Client: An isoleucine on a strand of my target, Kin of IRRE-like protein 3, lies against four side chains of my 92-residue helical minibinder.

The target is: GSSGSSGTLTVNGPPIISSTQTQHALHGEKGQIKCFIRSTPPPDRIAWSWKENVLESGTSGRYTVETISTEEGVISTLTISNIVRADFQTIYNCTAWNSFGSDTEIIRLKEQGSEMSGPSSG

The starting design is: NHHRRRRLHRQIEQVINQIRYLVHYAPEFDARALRRLARQLMRLARAADLADPEVRRYSREALYYIRQGDAKKTKAAFHQFIKRVYRLMRQQ

Modelled complex:
Amino acid sequence: GSSGSSGTLTVNGPPIISSTQTQHALHGEKGQIKCFIRSTPPPDRIAWSWKENVLESGTSGRYTVETISTEEGVISTLTISNIVRADFQTIYNCTAWNSFGSDTEIIRLKEQGSEMSGPSSG
Amino acid sequence: NHHRRRRLHRQIEQVINQIRYLVHYAPEFDARALRRLARQLMRLARAADLADPEVRRYSREALYYIRQGDAKKTKAAFHQFIKRVYRLMRQQ
Repeated sequence: GSSGSSGTLTVNGPPIISSTQTQHALHGEKGQIKCFIRSTPPPDRIAWSWKENVLESGTSGRYTVETISTEEGVISTLTISNIVRADFQTIYNCTAWNSFGSDTEIIRLKEQGSEMSGPSSG
Repeated sequence: NHHRRRRLHRQIEQVINQIRYLVHYAPEFDARALRRLARQLMRLARAADLADPEVRRYSREALYYIRQGDAKKTKAAFHQFIKRVYRLMRQQ
């Protein structure tokens, strides 16, 4: 039956990814990049890709992907165990698929505090 | 006001679902309905303080391609319009 009070996607179609396209991390620390996915029907597959790498779940080297379902959609998190300088020059893609299509979000990582003139003691 | 923002967000999602029906399921390209919904989404976005320059740009692109009768580009423009609105809603 239909629900007239739904605050989420009720009509089937491709996924919609609405993540912030610039996210921040600190050199030498753990970093996380989040992908926020609204998908009706739910995603069949979610994958992170960067350079020539692809990771759908679990851990590979410095990278871990974890996916959580919430009432507002699916959150996929790419965790990088130790941020290096090259990570700020890397473009990360989050892609989700369902039977109606796909969507991709391109996310760039920027060093926290690099755009501000205020000192950050370290 | 928390109650007003929540009500506006619900209204936005209702319009988004109507747009999705028209672009993915409706048997014919209903330009009149799509124009009305694009304008309605923009009005709600303004009311919810979500009408940044990119929301405005994607709204204009959707209206342009609706006028041209270009179903594929209309769908793509609405996709971007909707993505930007959801992104801004998350920040509230």

Consultant: That is target I16, covered by binder helix 4, while helix 1 follows the preceding loop. All structures here are computer models, and the effects on binding are predicted from them, not measured. Each trial mutates the best binder so far, the template.

Client: What does M89Q do? M89, on helix 4, has no steady contact with the target.

Consultant: It is predicted to be tolerated. The glutamine only grazes target R38, probably too lightly to matter, and the template stays.

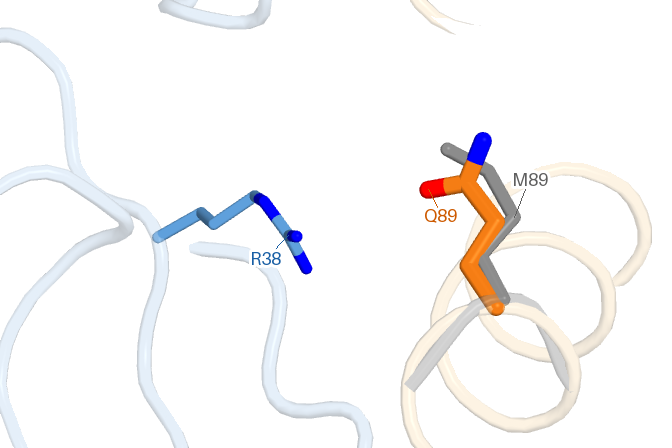
M89Q beside target R38, with the old side chain gray, the new one orange and the target blue. Dashes in these pictures mark polar contacts in a single prediction; the discussion ignores those that don't recur across predictions.

Client: And Y25M with H79K? Y25 on helix 1 rests on target V11 and N12; H79 on helix 4 touches target I16 and hydrogen-bonds to D103.

Consultant: The pair is predicted to be severely damaging. No reliable pose emerges. Losing either ring could spoil the fit, but their effects can't be separated.

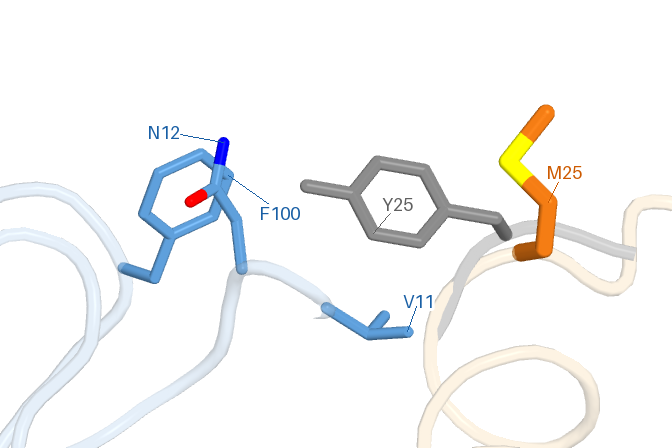
Y25M overlaid on the template's pose, near target V11, N12 and F100.

Client: What about R20D with K83E? R20 hydrogen-bonds to the target backbone at V11 and P14, and K83 forms salt bridges with target D103 and E105.

Consultant: These are predicted to be very damaging, leaving the binder's placement uncertain. Aspartate cannot donate those hydrogen bonds, and glutamate would likely repel the two target acids.

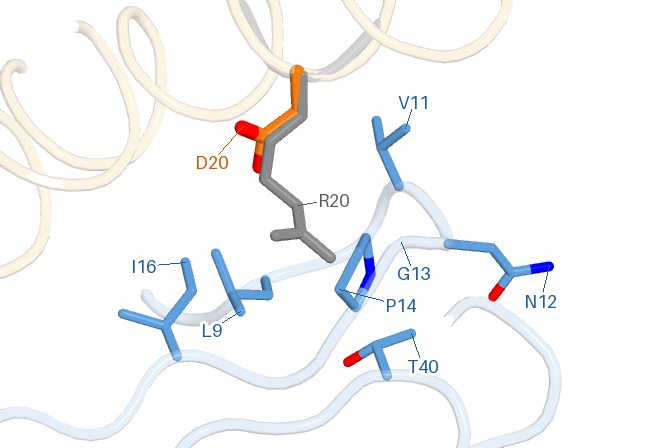
R20D on the template's pose, with target V11, G13 and P14.

Client: N17G? This helix 1 asparagine lies along target L9 to V11, bonding to the backbone of T8, T10 and V11.

Consultant: On its own, it is predicted to be highly damaging. The model finds no convincing complex. Glycine removes the amide that pairs with the loop and may also loosen the helix.

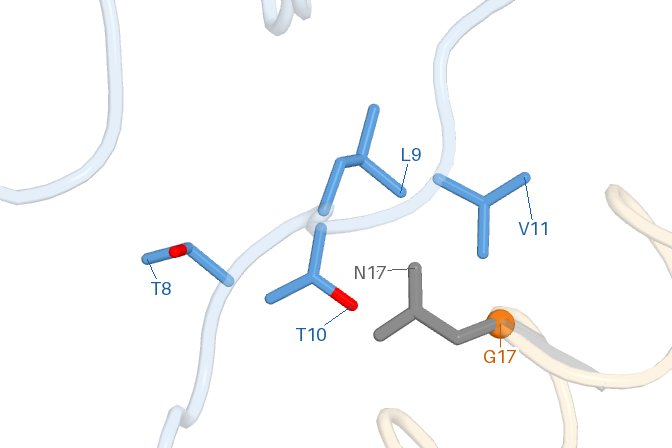
N17G on the template's pose, along target T8 to V11.

Client: How does R84Q fare? R84, on helix 4, makes no lasting target contact.

Consultant: It is predicted to be advantageous and joins the template. Q84 makes no lasting contact either, and binder R87 loses its bonds to target S19 and E105, so the contacts don't explain the gain.

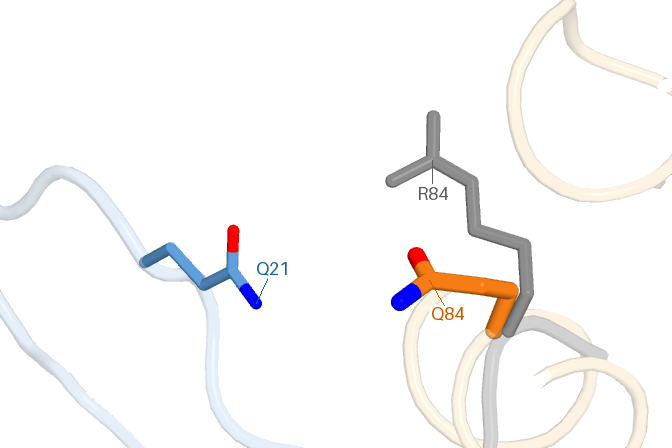
R84Q with target Q21.

Client: Take N17D with K83P. N17 bonds to the target loop's backbone, and K83 to the backbone of target I17 as well as the two acids.

Consultant: That trial is predicted to be severely damaging, with no dependable pose. Aspartate lacks the amide's hydrogen-bond donor, while proline removes a charge and may distort helix 4. Either could be responsible.

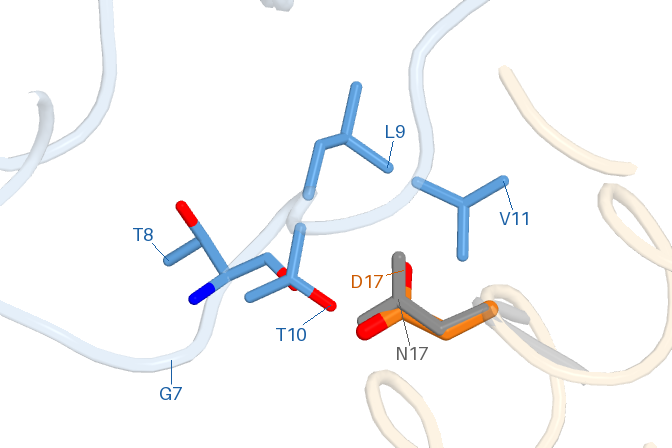
N17D on the template's pose, beside target G7 to V11.

Client: And H24Q? H24, on helix 1, leans against target P14.

Consultant: This mutation is predicted to be advantageous, and it is carried forward. Q24 hydrogen-bonds to the backbone of target N12, suggesting that a flexible amide suits this loop. Elsewhere, binder E13 pairs with target R38 and binder Y21 meets target V11, though a few other packing contacts lapse.

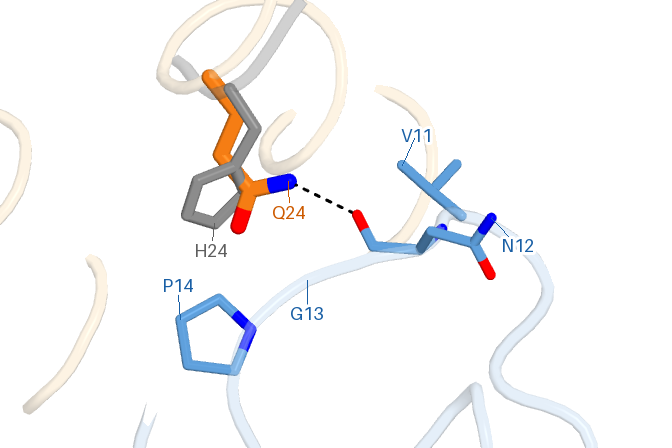
H24Q beside target V11 to P14.

Client: What of H79L with K83L? Both original residues touch target I16 and make polar bonds with D103.

Consultant: The leucines are predicted to be strongly damaging. The binder finds no clear placement, perhaps because nonpolar contact with target I16 cannot replace bonds to the nearby acids.

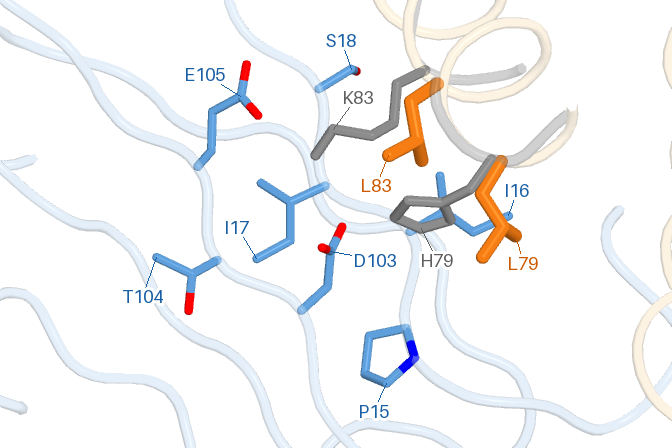
K83L and H79L on the template's pose, near target I16, D103 and E105.

Client: R20E alone? Besides its backbone bonds, R20 lies against target L9, V11, G13 and I16.

Consultant: It is predicted to be very damaging, and no trustworthy pose results. The loop's backbone carbonyls probably favor arginine's long, positive hydrogen-bond donor over an acid.

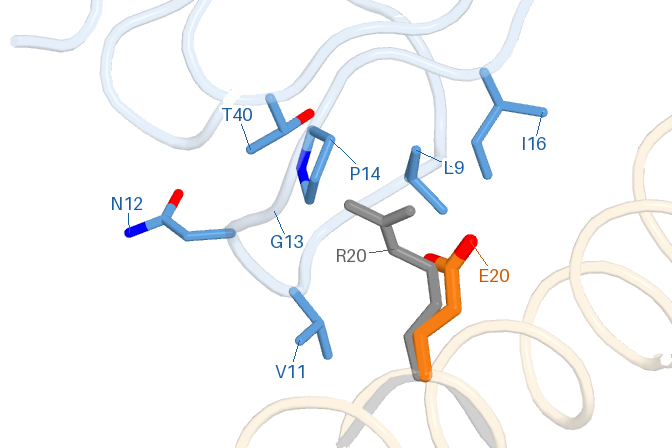
R20E on the template's pose, among target L9, V11, P14 and I16.

Client: Suppose M89Q comes with R90L. M89 grazes target R38, while R90, near the end of helix 4, touches target F36 and I75 and pairs with E72.

Consultant: Together they are predicted to be advantageous, and both enter the template. Q89 still only grazes target R38, whereas L90 settles against target S18, S19 and F36. Since M89Q alone made little difference earlier, leucine's nonpolar fit against the aromatic ring is the likelier cause.

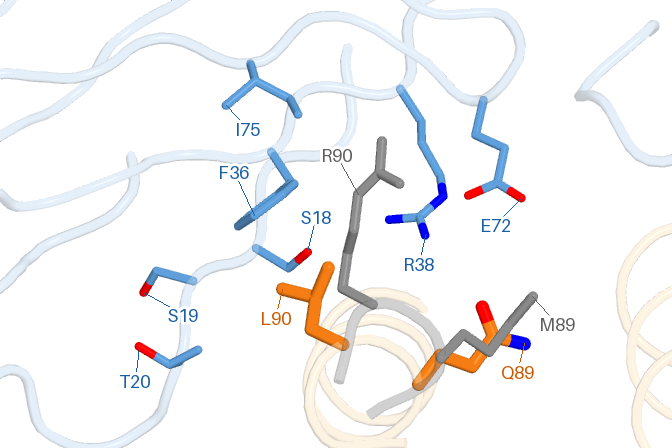
R90L and M89Q with target S18, S19, F36 and R38.

Client: What happens with E13K? E13, on helix 1, contacts target G7 to L9 and bonds to the L9 backbone.

Consultant: The charge reversal is predicted to be highly damaging. With no credible pose to inspect, I can only infer that the loop favors a hydrogen-bond acceptor here.

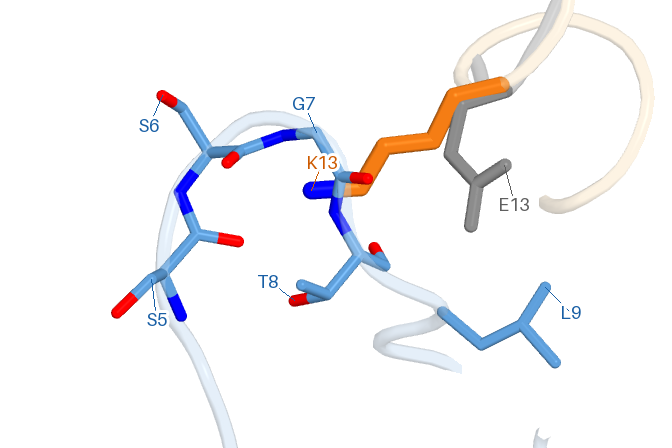
E13K on the template's pose, near target G7, T8 and L9.

Client: And R43A on helix 2 with L88N on helix 4? Neither original residue steadily touches the target.

Consultant: The combination is predicted to be advantageous and becomes the template. Both positions remain out of contact, but binder R87 regains its salt bridge to target E105 and its contact with S18, and binder R20 bonds to the backbone of target P14. The effect looks indirect, and neither mutation can take sole credit.

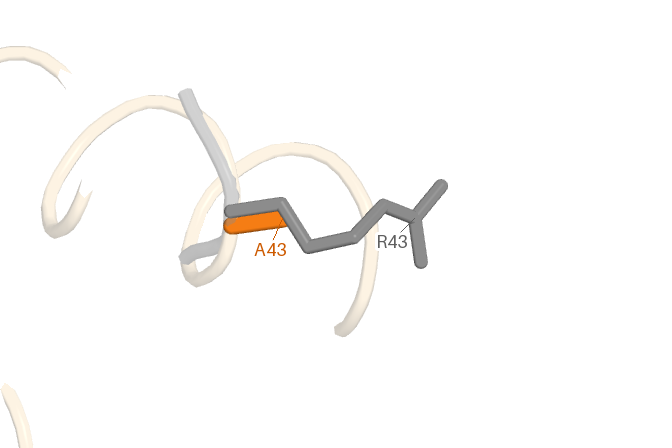
R43A, with no target residue close enough to draw.

Client: E13F with R87W? E13 holds the backbone of target L9, and R87 touches target S18 and Q21 while pairing with E105.

Consultant: These aromatics are predicted to be severely damaging, leaving no reliable arrangement. Lost polar bonds or added bulk at either position might explain it.

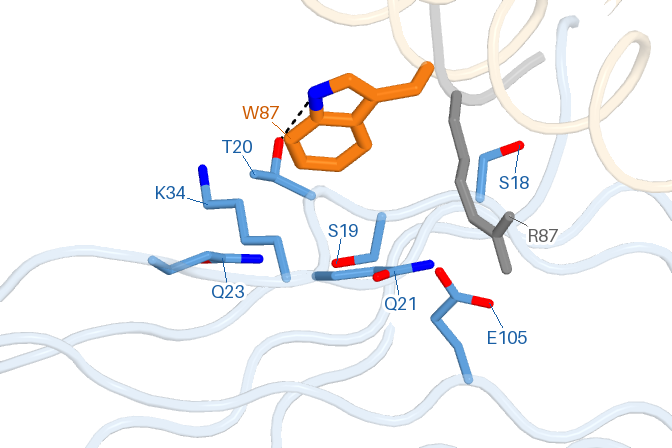
R87W near target S18, Q21 and E105.

Client: What about K83E by itself? K83 still bridges target D103 and E105 and bonds to the I17 backbone.

Consultant: Even alone, it is predicted to be very damaging. No firm pose emerges, plausibly because a negative charge now faces two others.

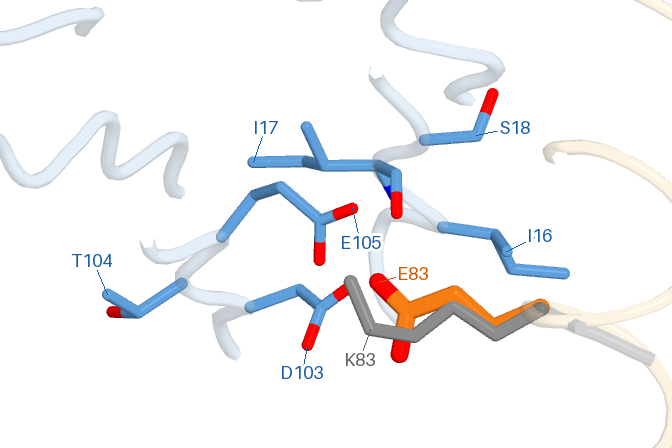
K83E on the template's pose, with target I17, D103 and E105.

Client: And Y21D? Y21, on helix 1, rests on target V11.

Consultant: Aspartate is predicted to be tolerated, and the template keeps its tyrosine. D21 still touches target V11, so the ring seems dispensable.

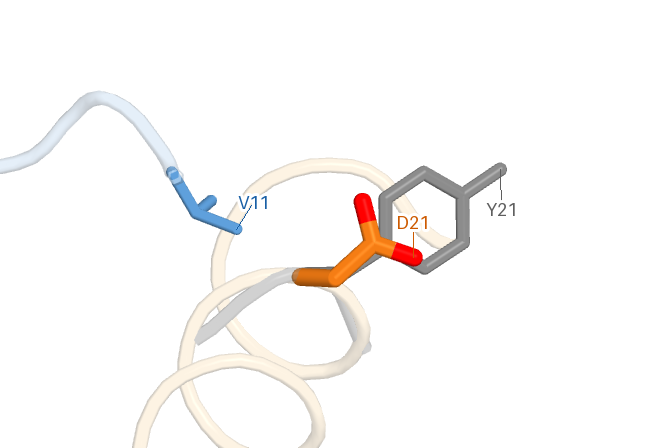
Y21D beside target V11.

Client: How about R20L with Y86K? R20 bonds to the target loop's backbone, and Y86 on helix 4 covers target I16 and R38.

Consultant: This pair is predicted to be strongly damaging, with the binding mode unresolved. Leucine cannot make arginine's hydrogen bonds, and lysine may be repelled by target R38.

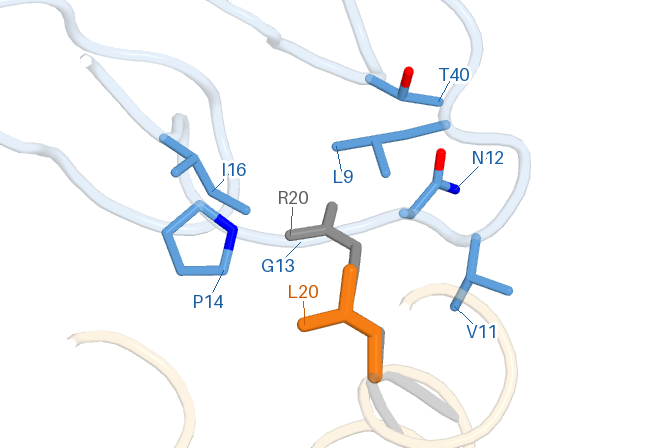
R20L on the template's pose, near target V11, P14 and I16.

Client: Y86W with L90Q? Y86 sits on target I16 and R38, and L90 on target S18, S19 and F36.

Consultant: They are predicted to be damaging, though less drastically. W86 keeps the tyrosine's contacts and adds target L9, but Q90 retains only target F36, and binder E13 loses its backbone bond. Poorer packing at position 90 or crowding by tryptophan could be the cause.

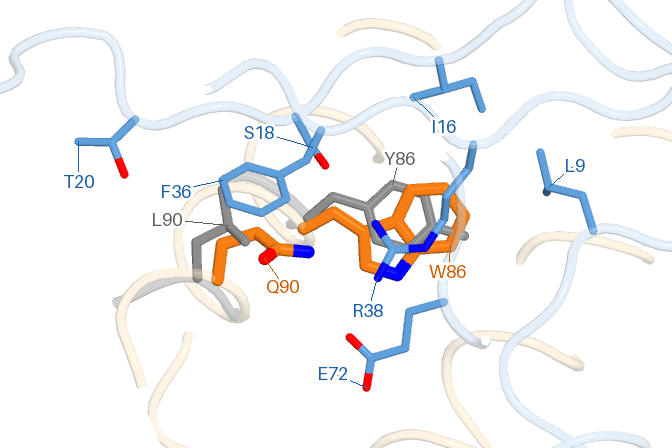
Y86W and L90Q with target L9, I16, F36 and R38.

Client: What does R87E do? R87 lies against target S18 and Q21 and forms a salt bridge with E105.

Consultant: It is predicted to be highly damaging, without a convincing pose. The R84Q design improved despite losing that bridge, so repulsion from target E105 may matter more than the missing bond.

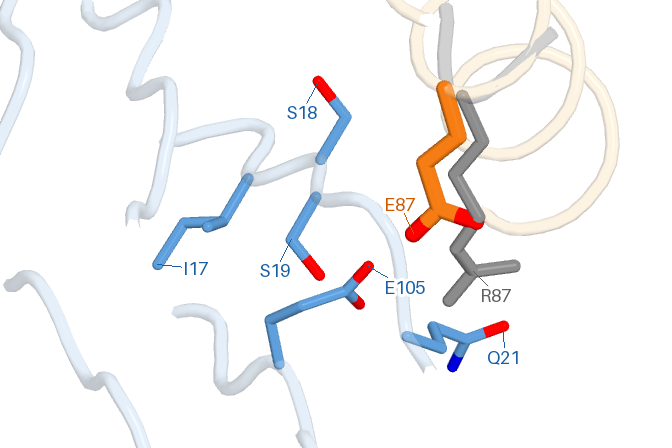
R87E on the template's pose, near target S18, Q21 and E105.

Client: And Q24H with L90R, restoring two starting residues? Q24 bonds to the backbone of target N12, and L90 contacts target S18, S19 and F36.

Consultant: The reversal is predicted to be damaging. H24 returns to target P14, giving up the N12 bond. R90 touches target F36 and bonds to S18, but sits close to the target's positive R38. Either the lost bond or charge repulsion could contribute.

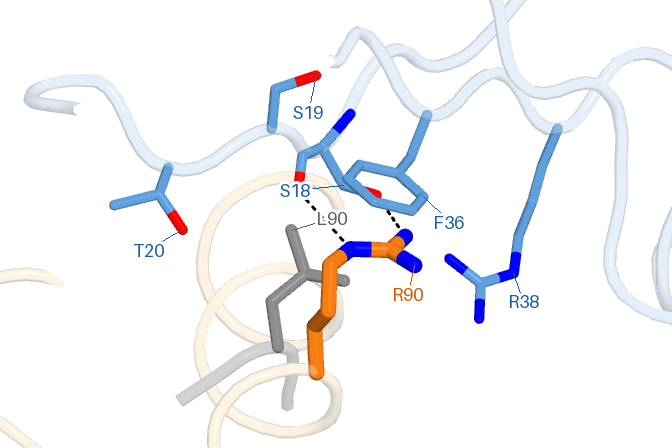
L90R with target S18, F36 and R38.

Client: Which design comes out best overall?

Consultant: The one carrying H24Q, R43A, R84Q, L88N, M89Q and R90L, which together are predicted to be highly advantageous over the start.

Its sequence is: NHHRRRRLHRQIEQVINQIRYLVQYAPEFDARALRRLARQLMALARAADLADPEVRRYSREALYYIRQGDAKKTKAAFHQFIKQVYRNQLQQ

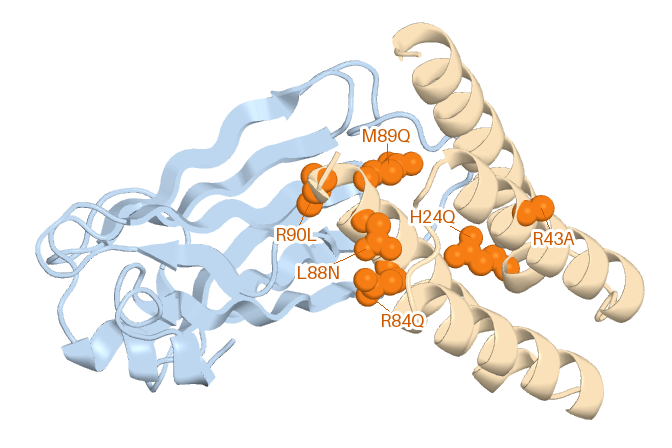
The final complex, with the target pale blue, the binder pale orange and the mutated side chains as orange spheres.

Client: So what does this target want from a binder?

Consultant: On helix 1, the predictions favor side chains that hydrogen-bond to the target loop's backbone: an acceptor at E13, amides at N17 and Q24, and a long donor at R20. On helix 4, they favor positive K83 and R87 facing the target's acidic D103 and E105. Binder H79, I82 and Y86 surround target I16, and nonpolar L90 meets target F36, although no trial isolates those four binder positions.

Binder positions 21 and 89 appear more forgiving, and mutations outside the interface can help. The predictions argue against reversing the charge at 13, 20, 83 or 87, removing the side chain at 17, or trading both 79 and 83 for leucines.